Designing a nanobody against a glutathione S-transferase, one question at a time

A phenylalanine in a loop is the landmark of this site: an aromatic side chain with leucines and alanines on neighboring helices and a lysine beside it in sequence. It belongs to a glutathione S-transferase from Gammaproteobacteria, the target here, and the binder is a nanobody. Everything that follows, structures and outcomes alike, is computed by a structure prediction model and has not been tested by experiment.

The target sequence: MSLNPNGKIPVLVLEDGRVLSESNAILGYLAEGTKFIPTDTFIKAKMYQWMFFEQYSHEPFIAVARFINKYLGLPPERIEEYHNLQPKGHKALSIMDNALVEHDYLVGNELTIADIALYAYTHVAEEGGFNLKLYPNIQVWCQRIREYLGYVDMI

The starting nanobody: QVQLVESGGGSVQAGGSLRLSCAASGSIDNIALMAWFRQAPGKGREGVAVIGAGKVIYDAVKGRFTISQDNAKNTLYLQMNSLKPEDTAMYYCAAINLLNLARILSGLGGYHYWGQGTQVTVSS

Structure prediction before any mutation:
Amino acid sequence: MSLNPNGKIPVLVLEDGRVLSESNAILGYLAEGTKFIPTDTFIKAKMYQWMFFEQYSHEPFIAVARFINKYLGLPPERIEEYHNLQPKGHKALSIMDNALVEHDYLVGNELTIADIALYAYTHVAEEGGFNLKLYPNIQVWCQRIREYLGYVDMI
Amino acid sequence: QVQLVESGGGSVQAGGSLRLSCAASGSIDNIALMAWFRQAPGKGREGVAVIGAGKVIYDAVKGRFTISQDNAKNTLYLQMNSLKPEDTAMYYCAAINLLNLARILSGLGGYHYWGQGTQVTVSS
Repeated sequence: MSLNPNGKIPVLVLEDGRVLSESNAILGYLAEGTKFIPTDTFIKAKMYQWMFFEQYSHEPFIAVARFINKYLGLPPERIEEYHNLQPKGHKALSIMDNALVEHDYLVGNELTIADIALYAYTHVAEEGGFNLKLYPNIQVWCQRIREYLGYVDMI
Repeated sequence: QVQLVESGGGSVQAGGSLRLSCAASGSIDNIALMAWFRQAPGKGREGVAVIGAGKVIYDAVKGRFTISQDNAKNTLYLQMNSLKPEDTAMYYCAAINLLNLARILSGLGGYHYWGQGTQVTVSS
């Protein structure tokens, strides 16, 4: 099994040889039947809405900015690209912060895989130049997820 | 928070069988995956099999090893058949919660809970 070795796109290979790609699809597959996927049809649709937001509106800017800054060391040939990612990354974080004004988690007051998916790059977004002090609801949300899921430090 | 205790290791002749067990306790309600890893002398630790949500996800030793869980989801098994001397290794049980899974899927690396291991020795 190869879960994103050397920065490659994650692929889940089943025992029978069937293959599943896309991190959000893999997460949904492995979380099926748990309390982290809602059973109500509309709430589940809202969960998927946030999962698609992660893939198209959040990760392409925040994860790429982090890669350029942290792993490549912000080389001169990538500086313009890095700066162009900042407004879109801040837009994604602003959308999340606003959604968290009225409830504890992105879909509502219960944690779903949408929160888990978006937490991954959000909690390290400062490594890509995004000052999380601008997003107080995100900061509280990150701490809430850490405490709820028993998160230990990333090493 | 999560404790994993392996058992069932031992010495066996080539062609033999062993069944490893891993008892999980503690904060186990958010565990997404459980896995067996092994480390042969002088080598790095490698994945053997992974199970999640009652489904086998990965099995590096197809046809000879079978990963399973009981209905309570507190005990993980590895049935090892047709053992070969190259299967000699320390076998470790590991668990990954949902948050660590999301980090691994995003390429950020993750934290596993690990057991202390159980030795399997296969003589020719």

Residues are counted straight along each chain, not by an antibody numbering scheme. The landmark is the target's Phe36. In the starting model, the nanobody's third loop, CDR3, supplies most of the contacts, while CDR1 and CDR2 reach the target's Lys35, Leu30 and Glu15. Each variant below is compared with the parent sequence, meaning the best design so far.

What happens when alanine replaces Leu98, in CDR3? The variant scores below the parent sequence, which is kept. Leu98 packs against the target's Phe36 and Ile116, whereas the model gives no reliable placement for the alanine. A likely reason is size: alanine offers much less hydrophobic surface.

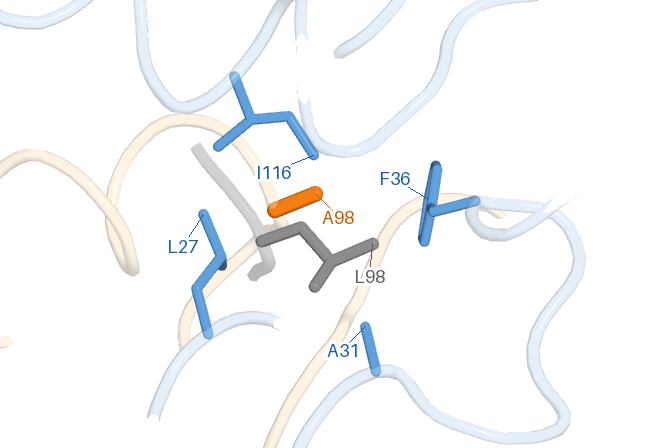
Alanine in place of Leu98 (old side chain gray, new one orange), with the target's Leu27, Ala31, Phe36 and Ile116 in blue. In every panel, a dashed line is a polar contact in that particular model; the discussion ignores those that don't recur across predictions.

Further along CDR3, would phenylalanine in place of Leu108 serve better? The calculation disfavors it, and the parent sequence stands. Leu108 lies against the target's Ala120, Tyr121 and Val124; the phenylalanine's position is not predicted with confidence. Perhaps the larger ring is harder to accommodate here.

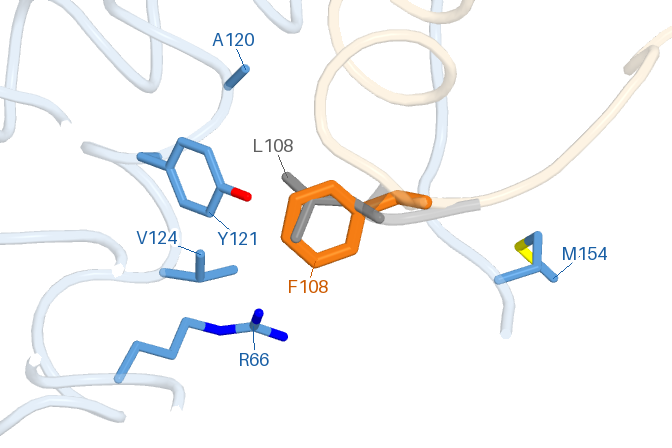
Phenylalanine in place of Leu108, with the target's Arg66, Ala120, Tyr121, Val124 and Met154.

Can CDR3 do without a side chain at position 100, with glycine in place of Asn100? Yes: this variant scores above the parent sequence and becomes the new parent. Asn100 only grazes the target's Tyr151, and glycine makes no lasting contact. The binder's Asn30 even loses a side-chain hydrogen bond to the backbone of the target's Leu149, so the contacts do not explain the gain.

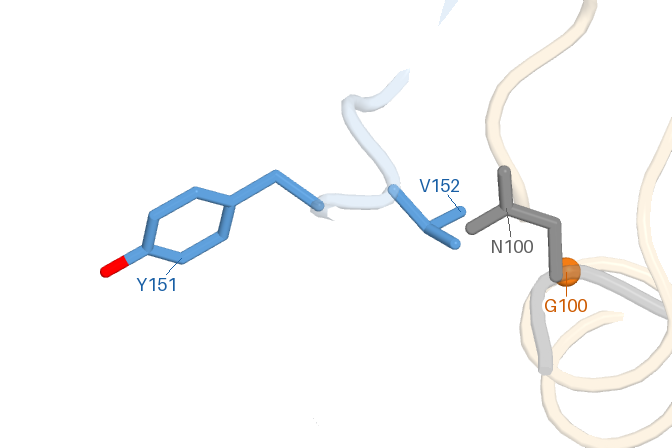
Glycine in place of Asn100, with the target's Tyr151 and Val152.

Does glycine work equally well in place of Leu101, its neighbor? Here predicted affinity is far lower, and the mutation is dropped. Leu101 packs on the target's Leu27 and Leu30, and no dependable pose emerges for the variant. Glycine has no side chain to fill that hydrophobic contact, which probably accounts for much of the loss.

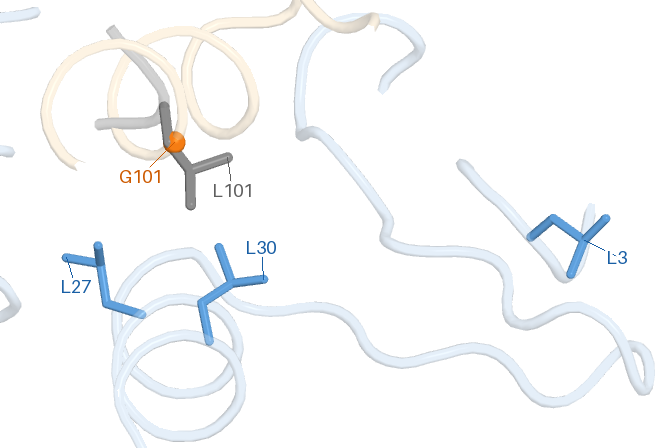
Glycine in place of Leu101, with the target's Leu3, Leu27 and Leu30.

Position 100 is now glycine; what if aspartate replaces Gly100? The variant is inferior by the score, so glycine stays. Yet aspartate gains contacts, hydrogen bonding to the target's Tyr151 and packing on it. Meanwhile the pose shifts: the binder's Asn97 loses its hydrogen bond to the backbone of Leu149, and Leu105 loses contact with Leu27. The new polar contact may simply not repay those losses.

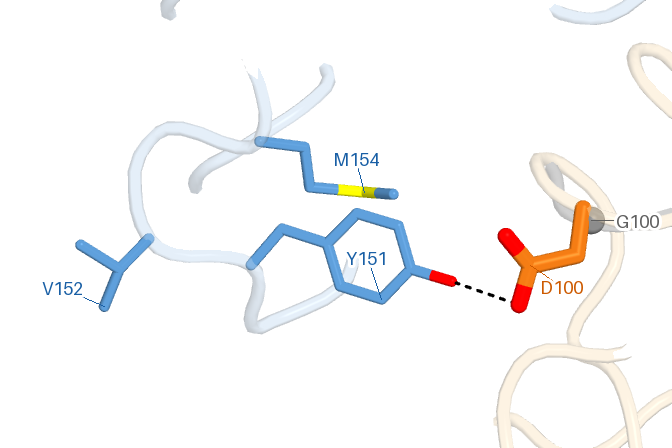
Aspartate in place of Gly100, with the target's Tyr151, Val152 and Met154.

Now three mutations together: arginine in place of Lys55 in CDR2, and isoleucine in place of Gly100 and tryptophan in place of Gly110 in CDR3. How does the set fare? Far below the parent sequence, which remains. Before the change, Lys55 and Gly100 have no steady target contact and Gly110 just brushes Met154; afterward, none of the three is placed confidently. All the replacements are bulkier, which may be a burden, but the trial cannot say which one matters.

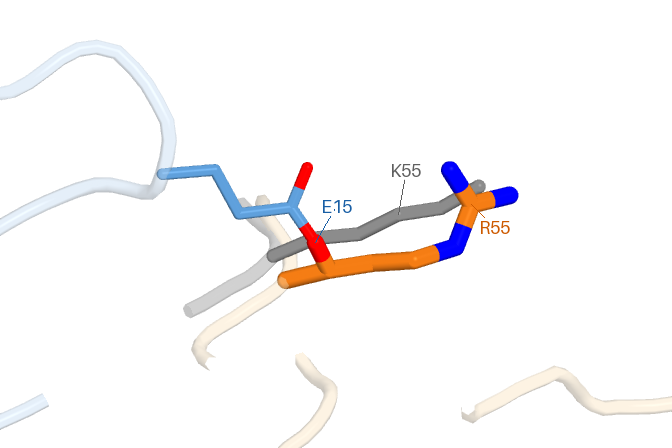
Arginine in place of Lys55, with the target's Glu15.

Would more polar side chains do better, with aspartate in place of Tyr58 in CDR2, and serine in place of Leu99 and asparagine in place of Gly110 in CDR3? The calculation strongly disfavors this variant, and nothing is carried forward. Leu99 packs on the target's Tyr119, Ile145 and Leu149, while Tyr58 and Gly110 make only marginal contacts. The new side chains have no trustworthy pose. Serine is a poor hydrophobic substitute for leucine, a plausible contribution to the drop, though the three effects cannot be separated.

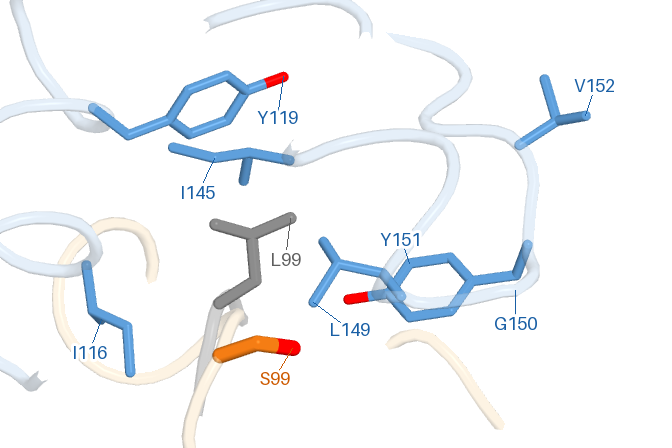
Serine in place of Leu99, with the target's Ile116, Tyr119, Ile145, Leu149, Gly150, Tyr151 and Val152.

Could a charge be useful in CDR3, with glutamate in place of Leu105? By the score this variant is greatly inferior, and the leucine is retained. Leu105 packs on the target's Ser23, Ile26 and Leu27, and its backbone hydrogen bonds to Ser23. The glutamate's placement is uncertain. A negative charge is likely costly where a leucine met mostly hydrophobic neighbors.

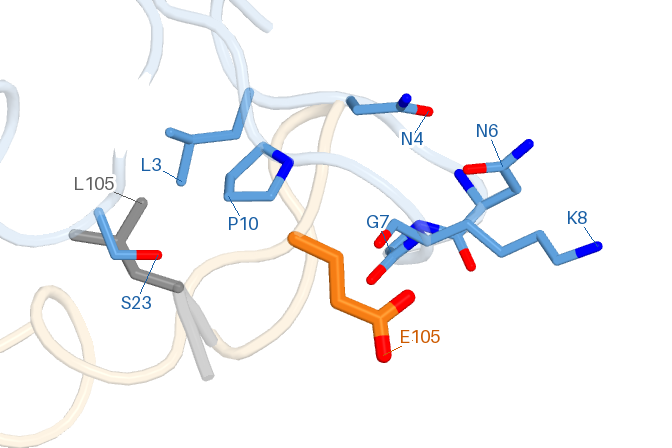
Glutamate in place of Leu105, laid onto the earlier design's pose, with the target's Leu3, Asn4, Asn6, Gly7, Lys8, Pro10 and Ser23.

How much does the aromatic ring near the end of CDR3 matter, if serine replaces Tyr111? Hardly at all: the variant scores level with the parent sequence, which is kept. Tyr111 has no steady contact in this parent, and serine only skims the target's Val152 and Met154. Elsewhere, Asn30 regains its hydrogen bond to the backbone of Leu149, Leu108 reaches Val124 and Tyr113 meets Val152, but these gains bring no clear improvement.

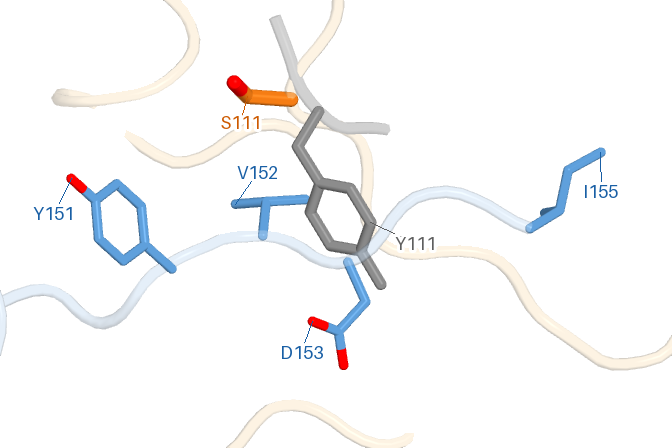
Serine in place of Tyr111, with the target's Tyr151, Val152, Asp153 and Ile155.

Back at position 98, is methionine a fair exchange for Leu98? Predicted affinity is lower, and leucine stays. Methionine still packs on the target's Phe36 and Ile116, just as leucine does, although the overall pose shifts. The listed contacts do not explain the decline.

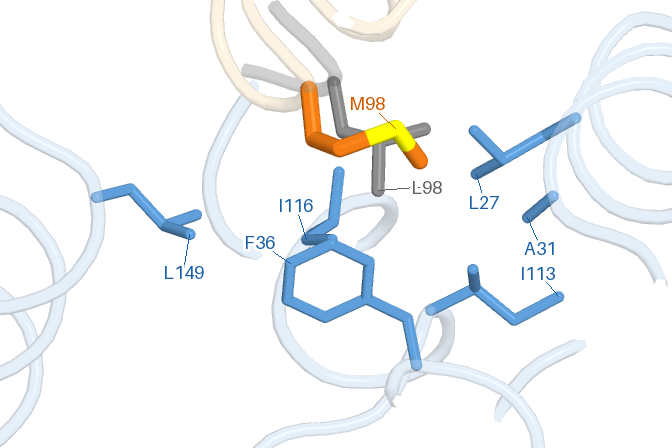
Methionine in place of Leu98, with the target's Leu27, Ala31, Phe36, Ile113, Ile116 and Leu149.

Does CDR3 need its positive charge at position 103, or can isoleucine replace Arg103? The two are about equal by the score, and the parent sequence is unchanged. Arg103 hydrogen bonds to the target's His123 and packs on it; isoleucine packs on both His123 and Tyr151. Hydrophobic contact may be making up for the lost polar one.

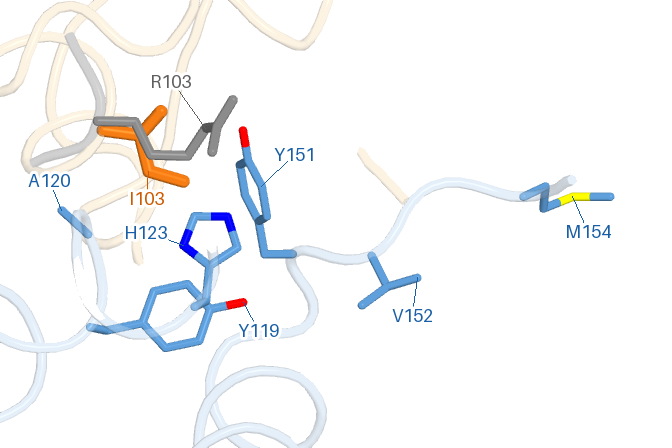
Isoleucine in place of Arg103, with the target's Tyr119, Ala120, His123, Tyr151, Val152 and Met154.

What about an aromatic ring at position 98, with phenylalanine in place of Leu98? The calculation favors it, and this variant becomes the parent sequence. Leucine touched the target's Phe36 and Ile116; phenylalanine packs on those and on Leu27, Leu30, Ala31 and Thr34. Nearby, Asn30 gains a hydrogen bond to Lys35, the backbone of Asp59 one to Glu15, and Lys62 a salt bridge with Glu15. The larger aromatic side chain probably helps by covering more of the surface.

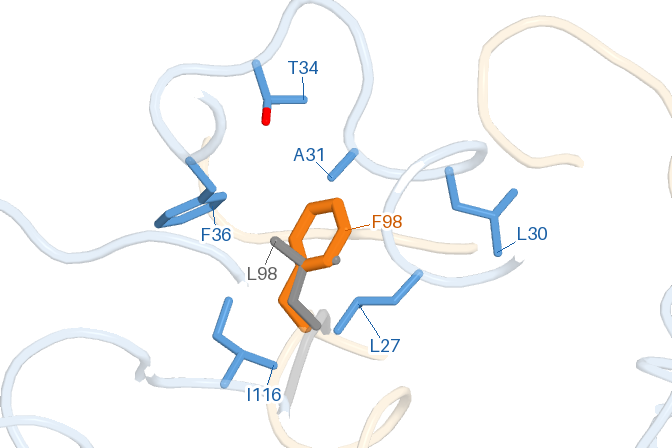
Phenylalanine in place of Leu98, with the target's Leu27, Leu30, Ala31, Thr34, Phe36 and Ile116.

Next comes another trio: asparagine in place of Ala53 and leucine in place of Ile57 in CDR2, with arginine in place of Ser106 in CDR3. Do they help? Together they score above the parent sequence and are all carried forward. Asn53 keeps the packing on the target's Leu30 and adds side-chain hydrogen bonds to the backbone of Leu30 and Glu32. Leu57 packs on Leu30 as well as Leu12. Arg106 forms salt bridges with Glu54 and Glu59, hydrogen bonds to Asn24, and packs on Ala117, Ala120 and Tyr121, while its backbone keeps the bond to Tyr121. Two contacts vanish, Leu33 with Leu30 and Phe98 with Thr34. Opposite charges meeting at Arg106 are a plausible help, but the three shares are not isolated.

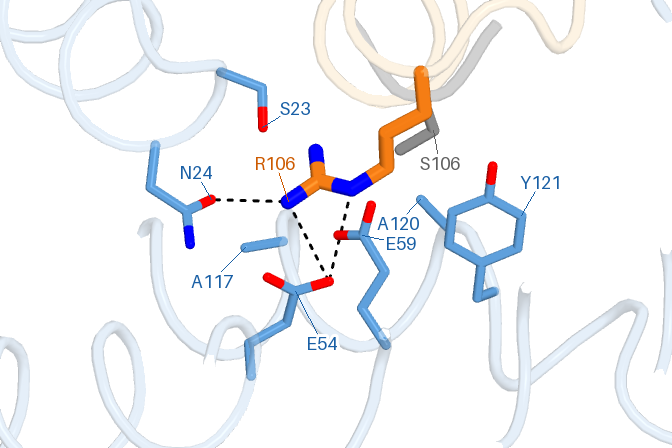
Arginine in place of Ser106, with the target's Ser23, Asn24, Glu54, Glu59, Ala117, Ala120 and Tyr121.

Will a small addition be tolerated, with alanine in place of Gly110 in CDR3? It is: the score barely distinguishes the variant from the parent sequence, which stays. Neither residue makes steady contact with the target. Arg103 does lose its contacts with His123, yet without a visible penalty, so those contacts may contribute little.

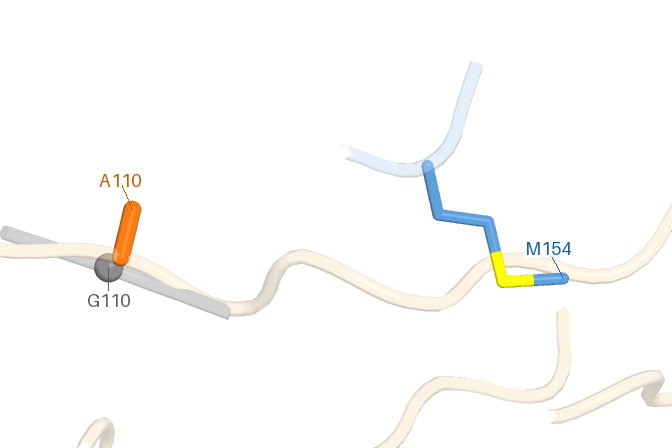
Alanine in place of Gly110, with the target's Met154.

Are the polar groups worth keeping, if isoleucine replaces both Val50 and Asn53 in CDR2 and glutamine replaces Arg106 in CDR3? The variant is inferior by the score, and the parent sequence holds. Position 50 makes no steady contact either way. Ile53 loses the hydrogen bonds to the target's Leu30 and Glu32, only grazing that area. Gln106 hydrogen bonds to Glu54 and the backbone of Ala117 and still packs on Tyr121, but both salt bridges are gone; His112 also loses Val152. Losing the positive charge beside two glutamates may hurt, though the mutations were made together.

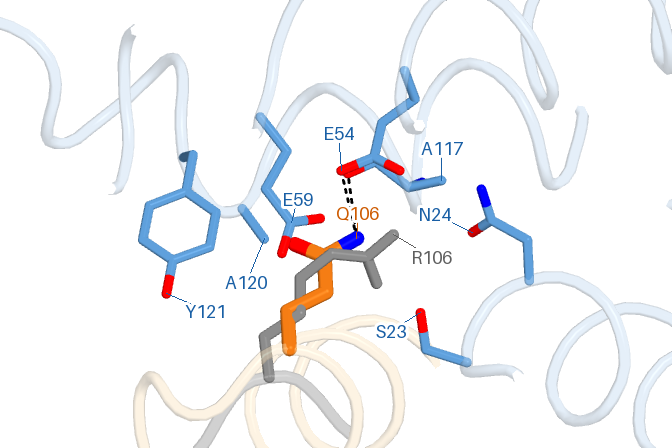
Glutamine in place of Arg106, with the target's Ser23, Asn24, Glu54, Glu59, Ala117, Ala120 and Tyr121.

In CDR1, can tyrosine improve on Asn30? Predicted affinity is essentially unchanged, and asparagine is kept. Asn30 hydrogen bonds to the target's Lys35 and the backbone of Tyr148, and packs on Leu149. Tyrosine gives up those bonds but packs on Lys35, Phe36, Tyr148 and Leu149, and Phe98 regains Thr34. Broader packing seems to offset the lost polar contacts.

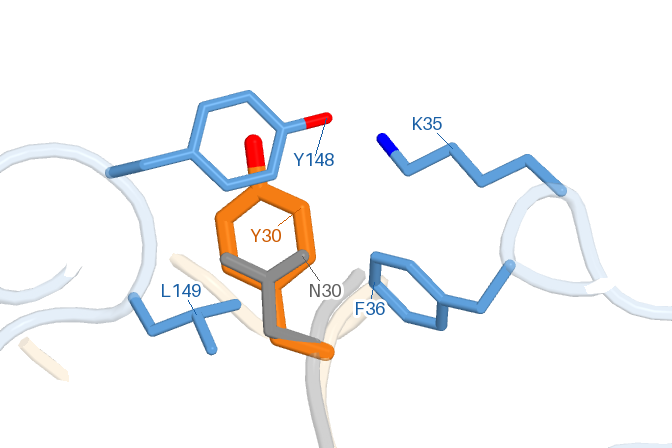
Tyrosine in place of Asn30, with the target's Lys35, Phe36, Tyr148 and Leu149.

The best design overall is therefore the parent sequence carrying Gly100, Phe98, Asn53, Leu57 and Arg106. It scores far above the starting nanobody, and its interface is predicted with confidence.

The best design: QVQLVESGGGSVQAGGSLRLSCAASGSIDNIALMAWFRQAPGKGREGVAVIGNGKVLYDAVKGRFTISQDNAKNTLYLQMNSLKPEDTAMYYCAAINFLGLARILRGLGGYHYWGQGTQVTVSS

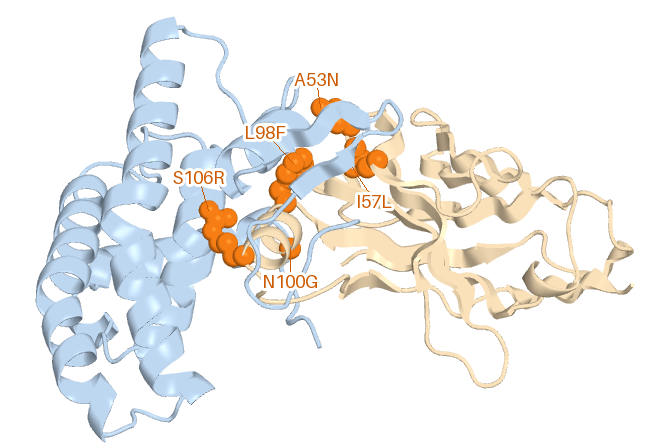
The whole complex, target pale blue and binder pale orange, with the side chains that differ from the start shown as orange spheres.

What, then, does this target want from a binder? The predictions favor a hydrophobic CDR3 core. Position 98 wants a large aromatic side chain against the target's Phe36, Leu30 and Ala31; alanine and methionine both fall short. Leucine suits positions 101 and 105, near Leu27: avoid glycine at the first and glutamate at the second. Leucine also beats phenylalanine at 108, and probably belongs at 99, though serine was tried there only alongside other mutations.

Around that core, charge and polarity appear useful in particular places. Arginine at 106 can pair with the target's Glu54 and Glu59, and asparagine at 53 can reach the backbone of Leu30 and Glu32; both are promising rather than proven, since they were never tested alone. Lys62 suits the target's Glu15. At 100, glycine is preferred to asparagine or aspartate, a reminder that an added contact is not always a gain. Positions 30, 103 and 111 each tolerated the single replacement tried, as 110 did alanine, so they look like places for flexibility rather than the heart of the interface.